The target, FAD assembly factor SdhE from Alphaproteobacteria: MDQETRKKLHYRAWHRGTREADMMVGGFFDTYSSNWDADQITWFERLLMEQDVDIMGWAMGTINVPSSFEGDMMNLFKRLDFIKLVDELQNISKD

The starting nanobody: QVQLVESGGGLVQAGGSLRLSCAASGFISSIPKMAWFRRAPGKEREFVAAIELSDGSTYYADSVKGRFTISRDHAKNTVSLQMNSLRPEDTAVYYCAAYTLLPDGDYGGSLRVYWGQGTRVTVSA

Computed backbone of the complex, before any changes:
Amino acid sequence: MDQETRKKLHYRAWHRGTREADMMVGGFFDTYSSNWDADQITWFERLLMEQDVDIMGWAMGTINVPSSFEGDMMNLFKRLDFIKLVDELQNISKD
Amino acid sequence: QVQLVESGGGLVQAGGSLRLSCAASGFISSIPKMAWFRRAPGKEREFVAAIELSDGSTYYADSVKGRFTISRDHAKNTVSLQMNSLRPEDTAVYYCAAYTLLPDGDYGGSLRVYWGQGTRVTVSA
């Protein structure tokens, strides 16, 4: 991924409009994007066009994933293993 | 009072098996997803497996795929991790996690991740 594209996607991923969506979408990008090929970049660009309620519901398994998003990238997203950022926040607060 | 309680850890020889269990209590609503993570000494916590409690869909780290099986008892908010063909590199403290996305009365949901205290697994050569 070239530097211009990375900067654009990083900005879009971290400026979703809620802290939770930023951490989920931005956290996924920061954790996994370094070696993405063109198809993976295109998949993520499509994801960024969707509503945060739907994206977060897909990741959590509370909303069925549309067939157009199914596959290895969605399965990776659903691992929520980039929750290192969320885990650190939750452990500190203990709410 | 939300609580996750792991059990089933212990000492086992390489090639052996263990079954971990995690029971969630104090949750008002159903939990959509639960997971296992692990932390080896001196390393970062890493993902092991996750399960969607609604439909049973499972997700595994590549390092455990084919050896570990996550399963659910949806009615009890309980998950298990069957660990087969254990290796010394599987030695870690294993943590259960529960994911919730709760409406806070505003326009968005609030993501919460709840963690157990962990159960130690030691795999000897």

The site was a largely helical surface with two stretches of loop. The target's Met24, Met60, Leu80 and Ile83 made a hydrophobic patch that faced the nanobody's CDR3. Nearby, the target's polar Asn75, Lys78, Arg79 and Asp81 met CDR2 and the framework, while CDR1 lay against the target's Ala59 to Thr62 segment. Numbering is sequential along each chain and follows no antibody scheme. All structures and changes in binding here were computed, not measured.

In the first step, the binder with K33N/S54K/Y99F was predicted to be a much weaker hit than the starting design, which remained the running best. Lys33 in CDR1 had hydrogen-bonded to the target backbone at Ala59 and Lys78 while lying against Met60 and Leu80. Tyr99 in CDR3 had covered the target's Met60, Leu80 and Ile83, whereas Ser54 in CDR2 only grazed Gly61. The variant could not be placed reliably. Asparagine may be too short to stand in for lysine, but the three edits could not be separated.

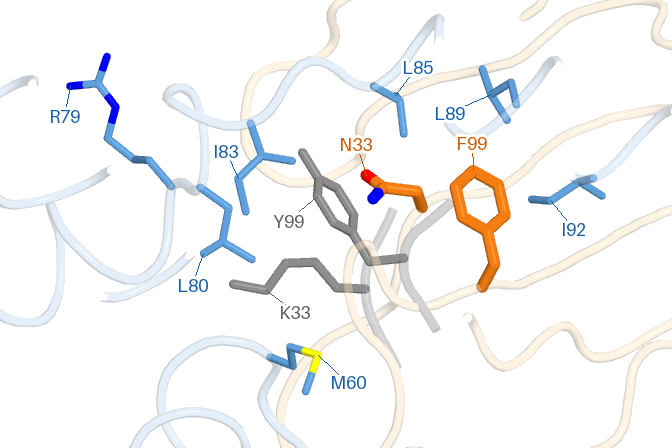
Y99F and K33N near the target's Met60, Leu80 and Ile83, with old side chains gray, new ones orange and target residues blue. Here and below, any dashes link polar atoms that lie close in one sampled model; a bond that most other predictions lack is treated as absent in the text.

Swapped into the running best, P32D/V113A impaired predicted binding and was dropped. In CDR1, Asp32 kept the proline's contact with the target's Thr62 and added Met60, and the binder's Ser54 gained a hydrogen bond to the target's Gly61 backbone. In CDR3, Val113 had rested on the target's Ile83, and the smaller alanine met Leu85 instead. Poorer hydrophobic packing there may have outweighed the gains.

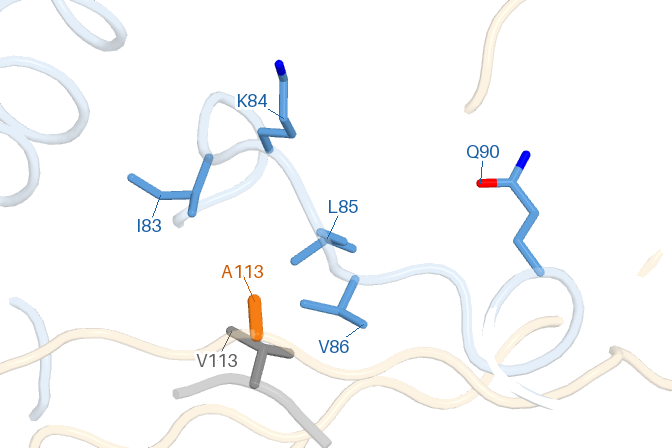
V113A beside the target's Ile83, Leu85 and Val86.

According to the structural model, Y59A/L111F/Y114W decreased binding. Tyr59 in CDR2 had lain against the target's Asn75 and Lys78, hydrogen-bonding to the latter, and alanine merely brushed Arg79. In CDR3, Phe111 retained the leucine's contacts with the target's Glu20, Met24 and Met60 and added Met56 and Ile83, but lost a backbone hydrogen bond to Gln90. Binder position 114 made no lasting contact either way. The nanobody shifted, and the truncated tyrosine was a plausible source of the loss.

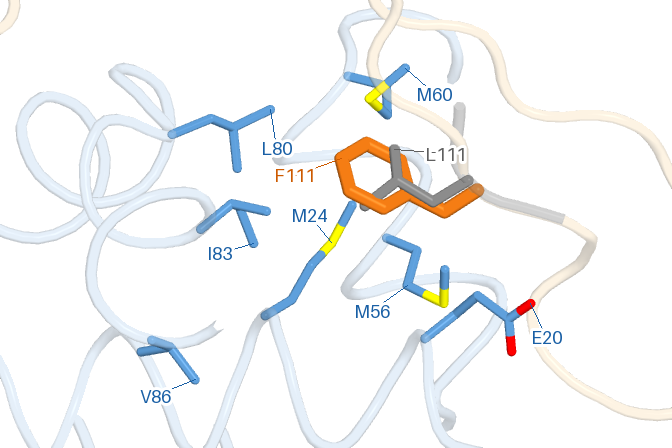
L111F among the target's Glu20, Met24, Met56, Met60 and Ile83.

With Y99A/R112F, predicted binding suffered badly. Ala99 still touched the target's Met60 but no longer reached Leu80 or Ile83, and as the nanobody moved, its Val113 also left Ile83. Arg112 in CDR3 had only skimmed the target's Gln90, and phenylalanine found no stable partner. Removing the tyrosine ring probably left the hydrophobic patch poorly covered.

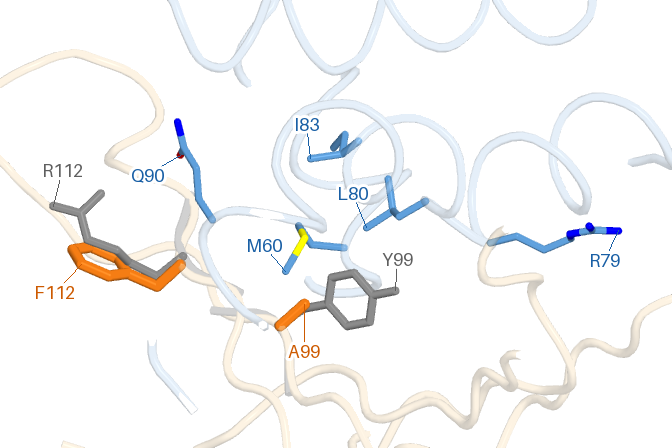
Y99A and R112F with the target's Met60, Leu80, Ile83 and Gln90.

The binder with E52D/S110R was a stronger predicted hit and became the running best. Asp52 in CDR2, one methylene shorter than glutamate, kept the salt bridge to the target's Lys78 while giving up contact with Gly61. Arg110 in CDR3, like the serine before it, barely reached the target's Glu20. The nanobody settled differently, with its Val113 coming off the target's Ile83 and its Tyr99 hydrogen-bonding to the Leu80 backbone. The shorter acid may have favored this seating, though the contacts did not clearly explain the gain.

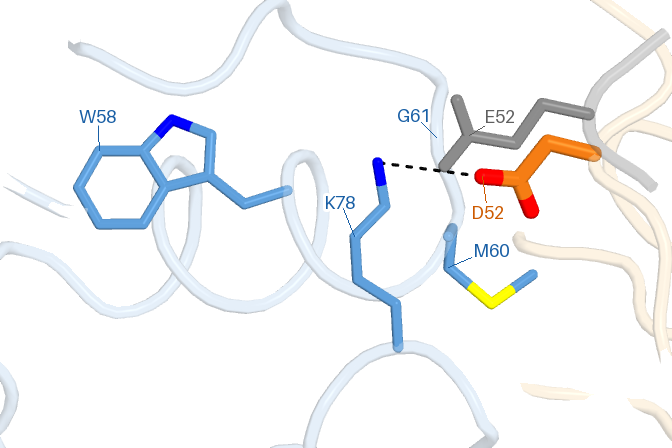
E52D near the target's Gly61 and Lys78.

Introduced into this new running best, Y99H/L111S severely impaired modelled binding. Besides making its hydrogen bond, Tyr99 had pressed against the target's Met60 and Leu80, and Leu111 had sat among Glu20, Met24, Met60 and Ile83. No dependable arrangement emerged for the variant. Both replacements were smaller and more polar, which would be expected to suit this greasy surface poorly.

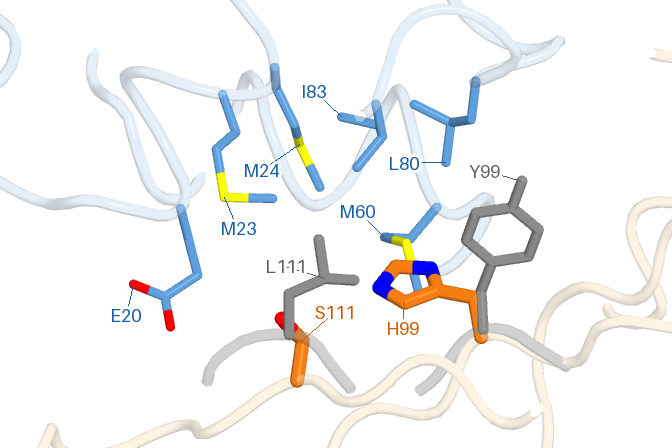
L111S and Y99H laid onto the earlier design's pose, with the target's Met24, Met60, Leu80 and Ile83.

In the model, K33Q/G109F greatly decreased binding. Gly109 in CDR3 had made only a glancing contact with the target's Glu20, whereas Lys33 had still been bonded to the target backbone at Ala59 and Lys78. The variant's placement was too uncertain to read new contacts. Glutamine can donate hydrogen bonds but lacks lysine's charge and reach, which may have mattered, although a bulky ring replacing glycine was also a suspect.

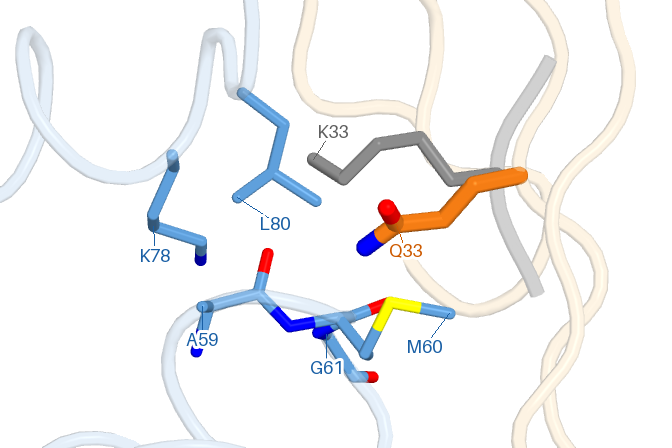
K33Q laid onto the earlier design's pose, by the target's Ala59, Met60, Lys78 and Leu80.

As for F27N/Y99M/L111I, computed binding suffered. Met99 kept contact with the target's Leu80 but lost Met60 and the hydrogen bond. Ile111 held the target's Glu20 and Met24 and exchanged Met60 and Ile83 for Met56. Position 27 in CDR1 stayed out of the interface. The nanobody shifted and its framework Arg45 gained a salt bridge to the target's Asp87, without making up the difference. Both CDR3 replacements were hydrophobic, so shape and hydrogen bonding apparently counted too.

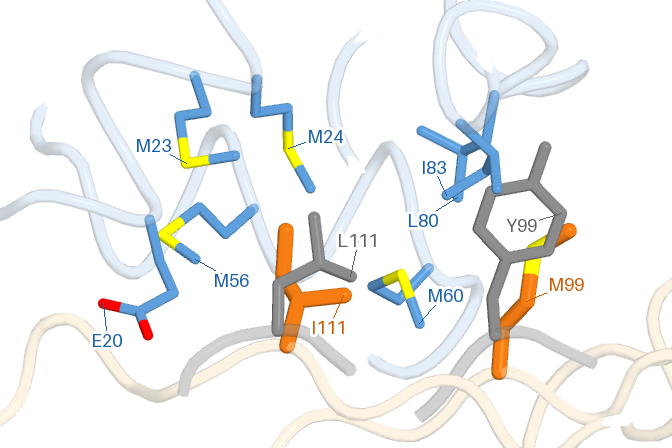
L111I and Y99M against the target's Met24, Met56, Met60 and Leu80.

The binder with K33V/G108N was predicted to be a far weaker hit than the running best. Gly108 in CDR3 had only brushed the target's Val53 and Met56, so the obvious casualty was Lys33, whose hydrogen bonds a valine side chain cannot make. As with the earlier variants lacking this lysine, no convincing complex was obtained.

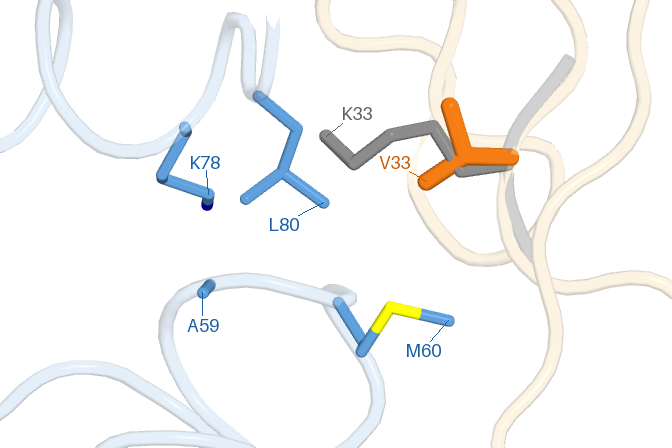
K33V laid onto the earlier design's pose, near the target's Ala59, Met60, Lys78 and Leu80.

Swapped into the running best, T100V/L101F did not appreciably alter predicted binding and was not kept. In CDR3, Val100 grazed the target's Met60 just as threonine had. Phe101 preserved the leucine's contacts with the target's Met56 and Met60 and extended to Met24. The flexible methionines seemed to accommodate a larger hydrophobic group without rewarding it.

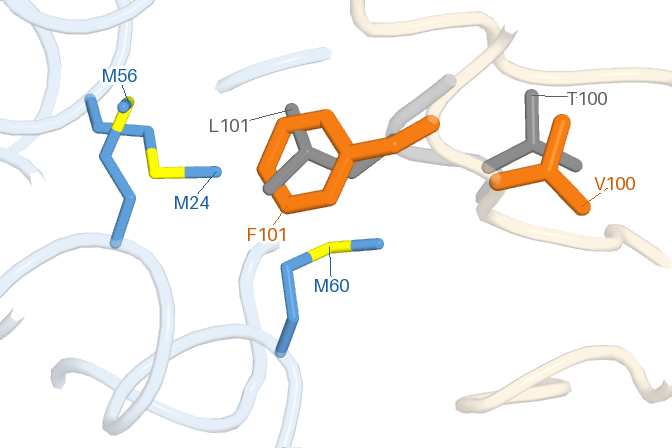
L101F and T100V beside the target's Met24, Met56 and Met60.

According to the model, Y59P/Y107F decreased binding. Tyr59 had spanned the target's Asn75, Lys78 and Arg79, with a hydrogen bond to Lys78, and proline retained only Arg79. Phe107 in CDR3 lost the tyrosine's faint touch on the target's Val53. The nanobody moved, bringing its Asp52 against the target's Gly61 and its Asp55 into a salt bridge with Lys78. These gains seemingly did not repay the loss at 59, where proline might also have strained the backbone.

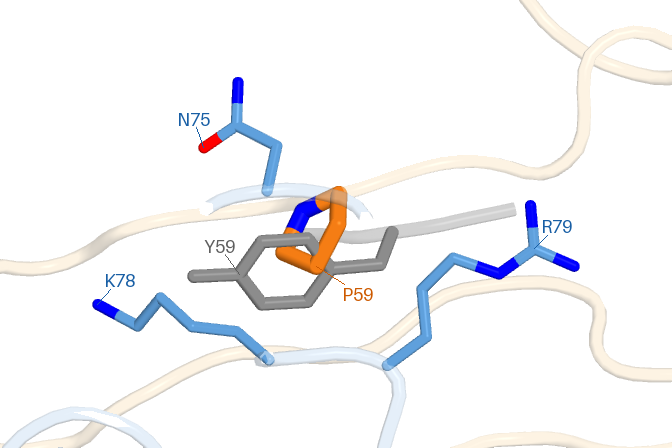
Y59P with the target's Asn75, Lys78 and Arg79.

With Y59G/R110Y, modelled binding suffered heavily. Gly59 had no lasting contact with the target, and the nanobody again changed position. Tyr110 stayed at the fringe of the target's Glu20, as arginine had. Stripping the side chain from 59 was the more visible damage, although losing the charge at 110 could have contributed.

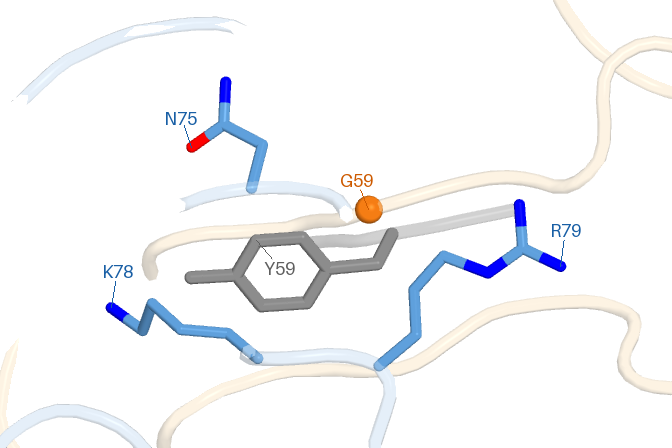
Y59G beside the target's Asn75, Lys78 and Arg79.

The binder with P32D/G109F was predicted to be a stronger hit and took over as the running best. Asp32 again added the target's Met60 to the proline's contact with Thr62. Phe109 lay against the target's Val53 and Met56, a hydrophobic surface well suited to a ring, whereas glycine had only skimmed Glu20. Each edit had appeared in a losing pair, which now cast suspicion on their former partners, V113A and K33Q. Neither had been tested alone, however, so the gain belonged to the pair.

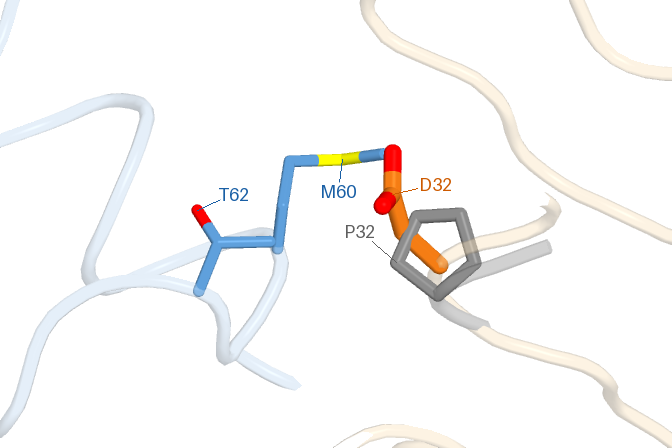
P32D next to the target's Met60 and Thr62.

Placed in that design, K33Y/V113D sharply impaired predicted binding. Lys33 had retained its two hydrogen bonds and its packing against the target's Met60 and Leu80, while Val113 had barely reached Ile83. The variant had no trustworthy placement. A rigid ring is probably a poor substitute for a slender, positively charged chain, and aspartate may have been unwelcome beside the target's isoleucine.

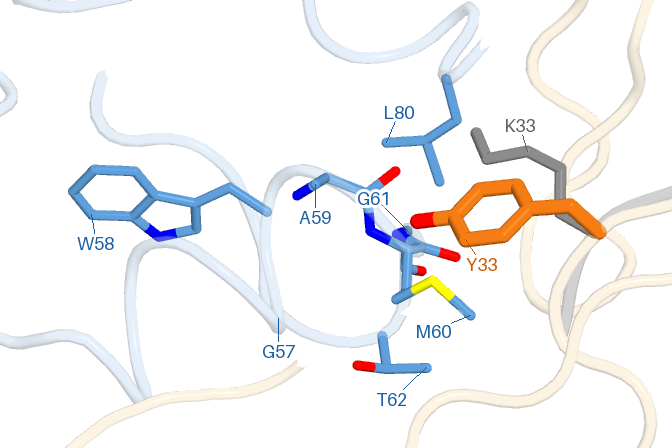
K33Y laid onto the earlier design's pose, among the target's Ala59, Met60, Gly61 and Leu80.

By the model's account, D32N/R110S/V113A decreased binding. Asn32 touched the target's Met60 and Thr62 just as aspartate had. Ser110 kept a marginal contact with the target's Glu20 and lost one with Arg19, and Ala113 brushed Val86 in place of Ile83. Such small differences in contact did not explain the result.

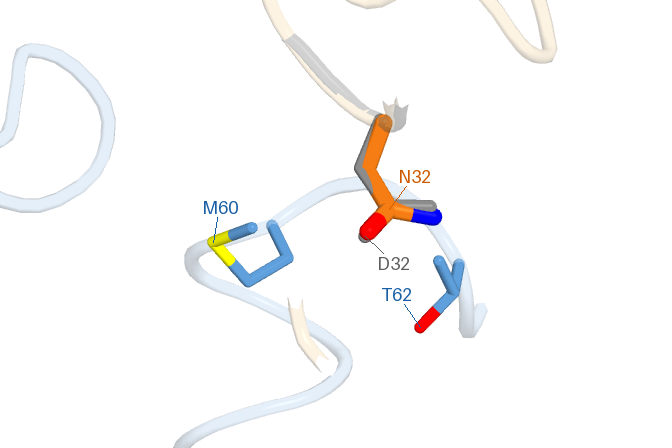
D32N by the target's Met60 and Thr62.

With D55G/Y59Q/G108S, predicted binding improved, and all three edits were carried forward. Gln59 stayed against the target's Asn75 and Lys78, though without the tyrosine's hydrogen bond. Binder positions 55 in CDR2 and 108 in CDR3 had no persistent contacts before or after, and Ser54 lost a hydrogen bond to the target's Gly61 backbone. Glutamine preserved packing that alanine, proline and glycine had lost, suggesting that reach mattered more than a ring. The gain itself was not evident from the contacts.

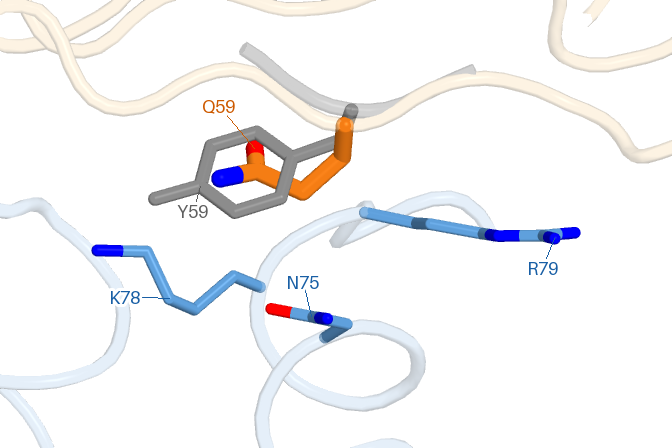
Y59Q against the target's Asn75, Lys78 and Arg79.

The binder with D32W/D52Q was a much weaker predicted hit than the running best. Asp32 had sat against the target's Met60 and Thr62, and Asp52 had touched Gly61 and paired with Lys78. The model could not place the variant with confidence. Neutral glutamine cannot form that salt bridge, and tryptophan may have been too bulky at 32, so either edit could have been responsible.

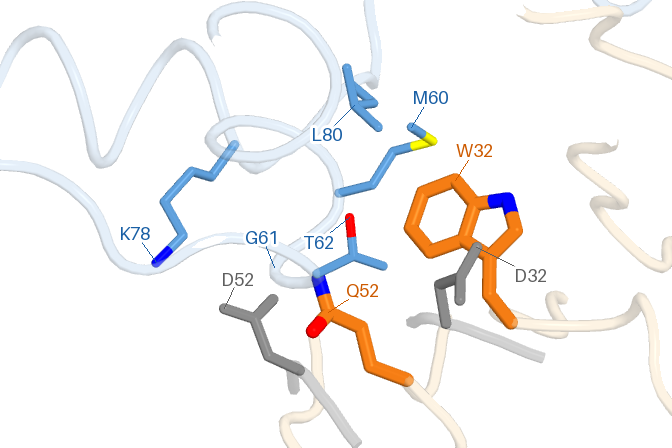
D32W and D52Q with the target's Met60, Gly61, Thr62 and Lys78.

The overall best design carried P32D/E52D/D55G/Y59Q/G108S/G109F/S110R. It was predicted to bind far better than the start, and its interface was modelled with confidence.

Its sequence: QVQLVESGGGLVQAGGSLRLSCAASGFISSIDKMAWFRRAPGKEREFVAAIDLSGGSTQYADSVKGRFTISRDHAKNTVSLQMNSLRPEDTAVYYCAAYTLLPDGDYSFRLRVYWGQGTRVTVSA

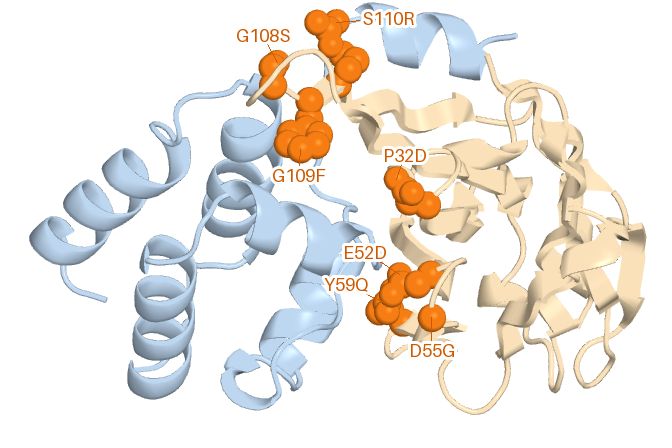
The whole final complex, with the target pale blue, the binder pale orange and side chains that differ from the start as orange spheres.

The predictions favored a binder that surrounded the target's Met60 and engaged its Lys78. On the hydrophobic side, that meant Tyr99 covering the target's Met60 and Leu80 and hydrogen-bonding to the Leu80 backbone, Leu111 fitted among Glu20, Met24, Met60 and Ile83, and leucine or phenylalanine at 101 against Met56 and Met60. The binder's Lys33 linked the two sides, packing against the target's Met60 and Leu80 while bonding to the Lys78 backbone. On the polar side, the predictions favored an acid at binder position 52 to pair with the target's Lys78, and a side chain at 59 long enough to reach Asn75 and Lys78, with framework Phe37 and Phe47 resting on the target's Asp81. The binder's Asp32 and Phe109 were favored together, as were Asp52 and Arg110, although that arginine ended up near the like charge of the target's Arg19.

The predictions argued against replacing the binder's Lys33 or Tyr99, reshaping Leu111 or making it polar, and cutting position 59 down to a small residue. More tentatively, they disfavored alanine at 113 and a neutral residue at 52 combined with a bulky one at 32. Because edits always came in groups, the firmest preferences were the recurring ones: lysine at 33, tyrosine at 99 and sufficient reach at 59.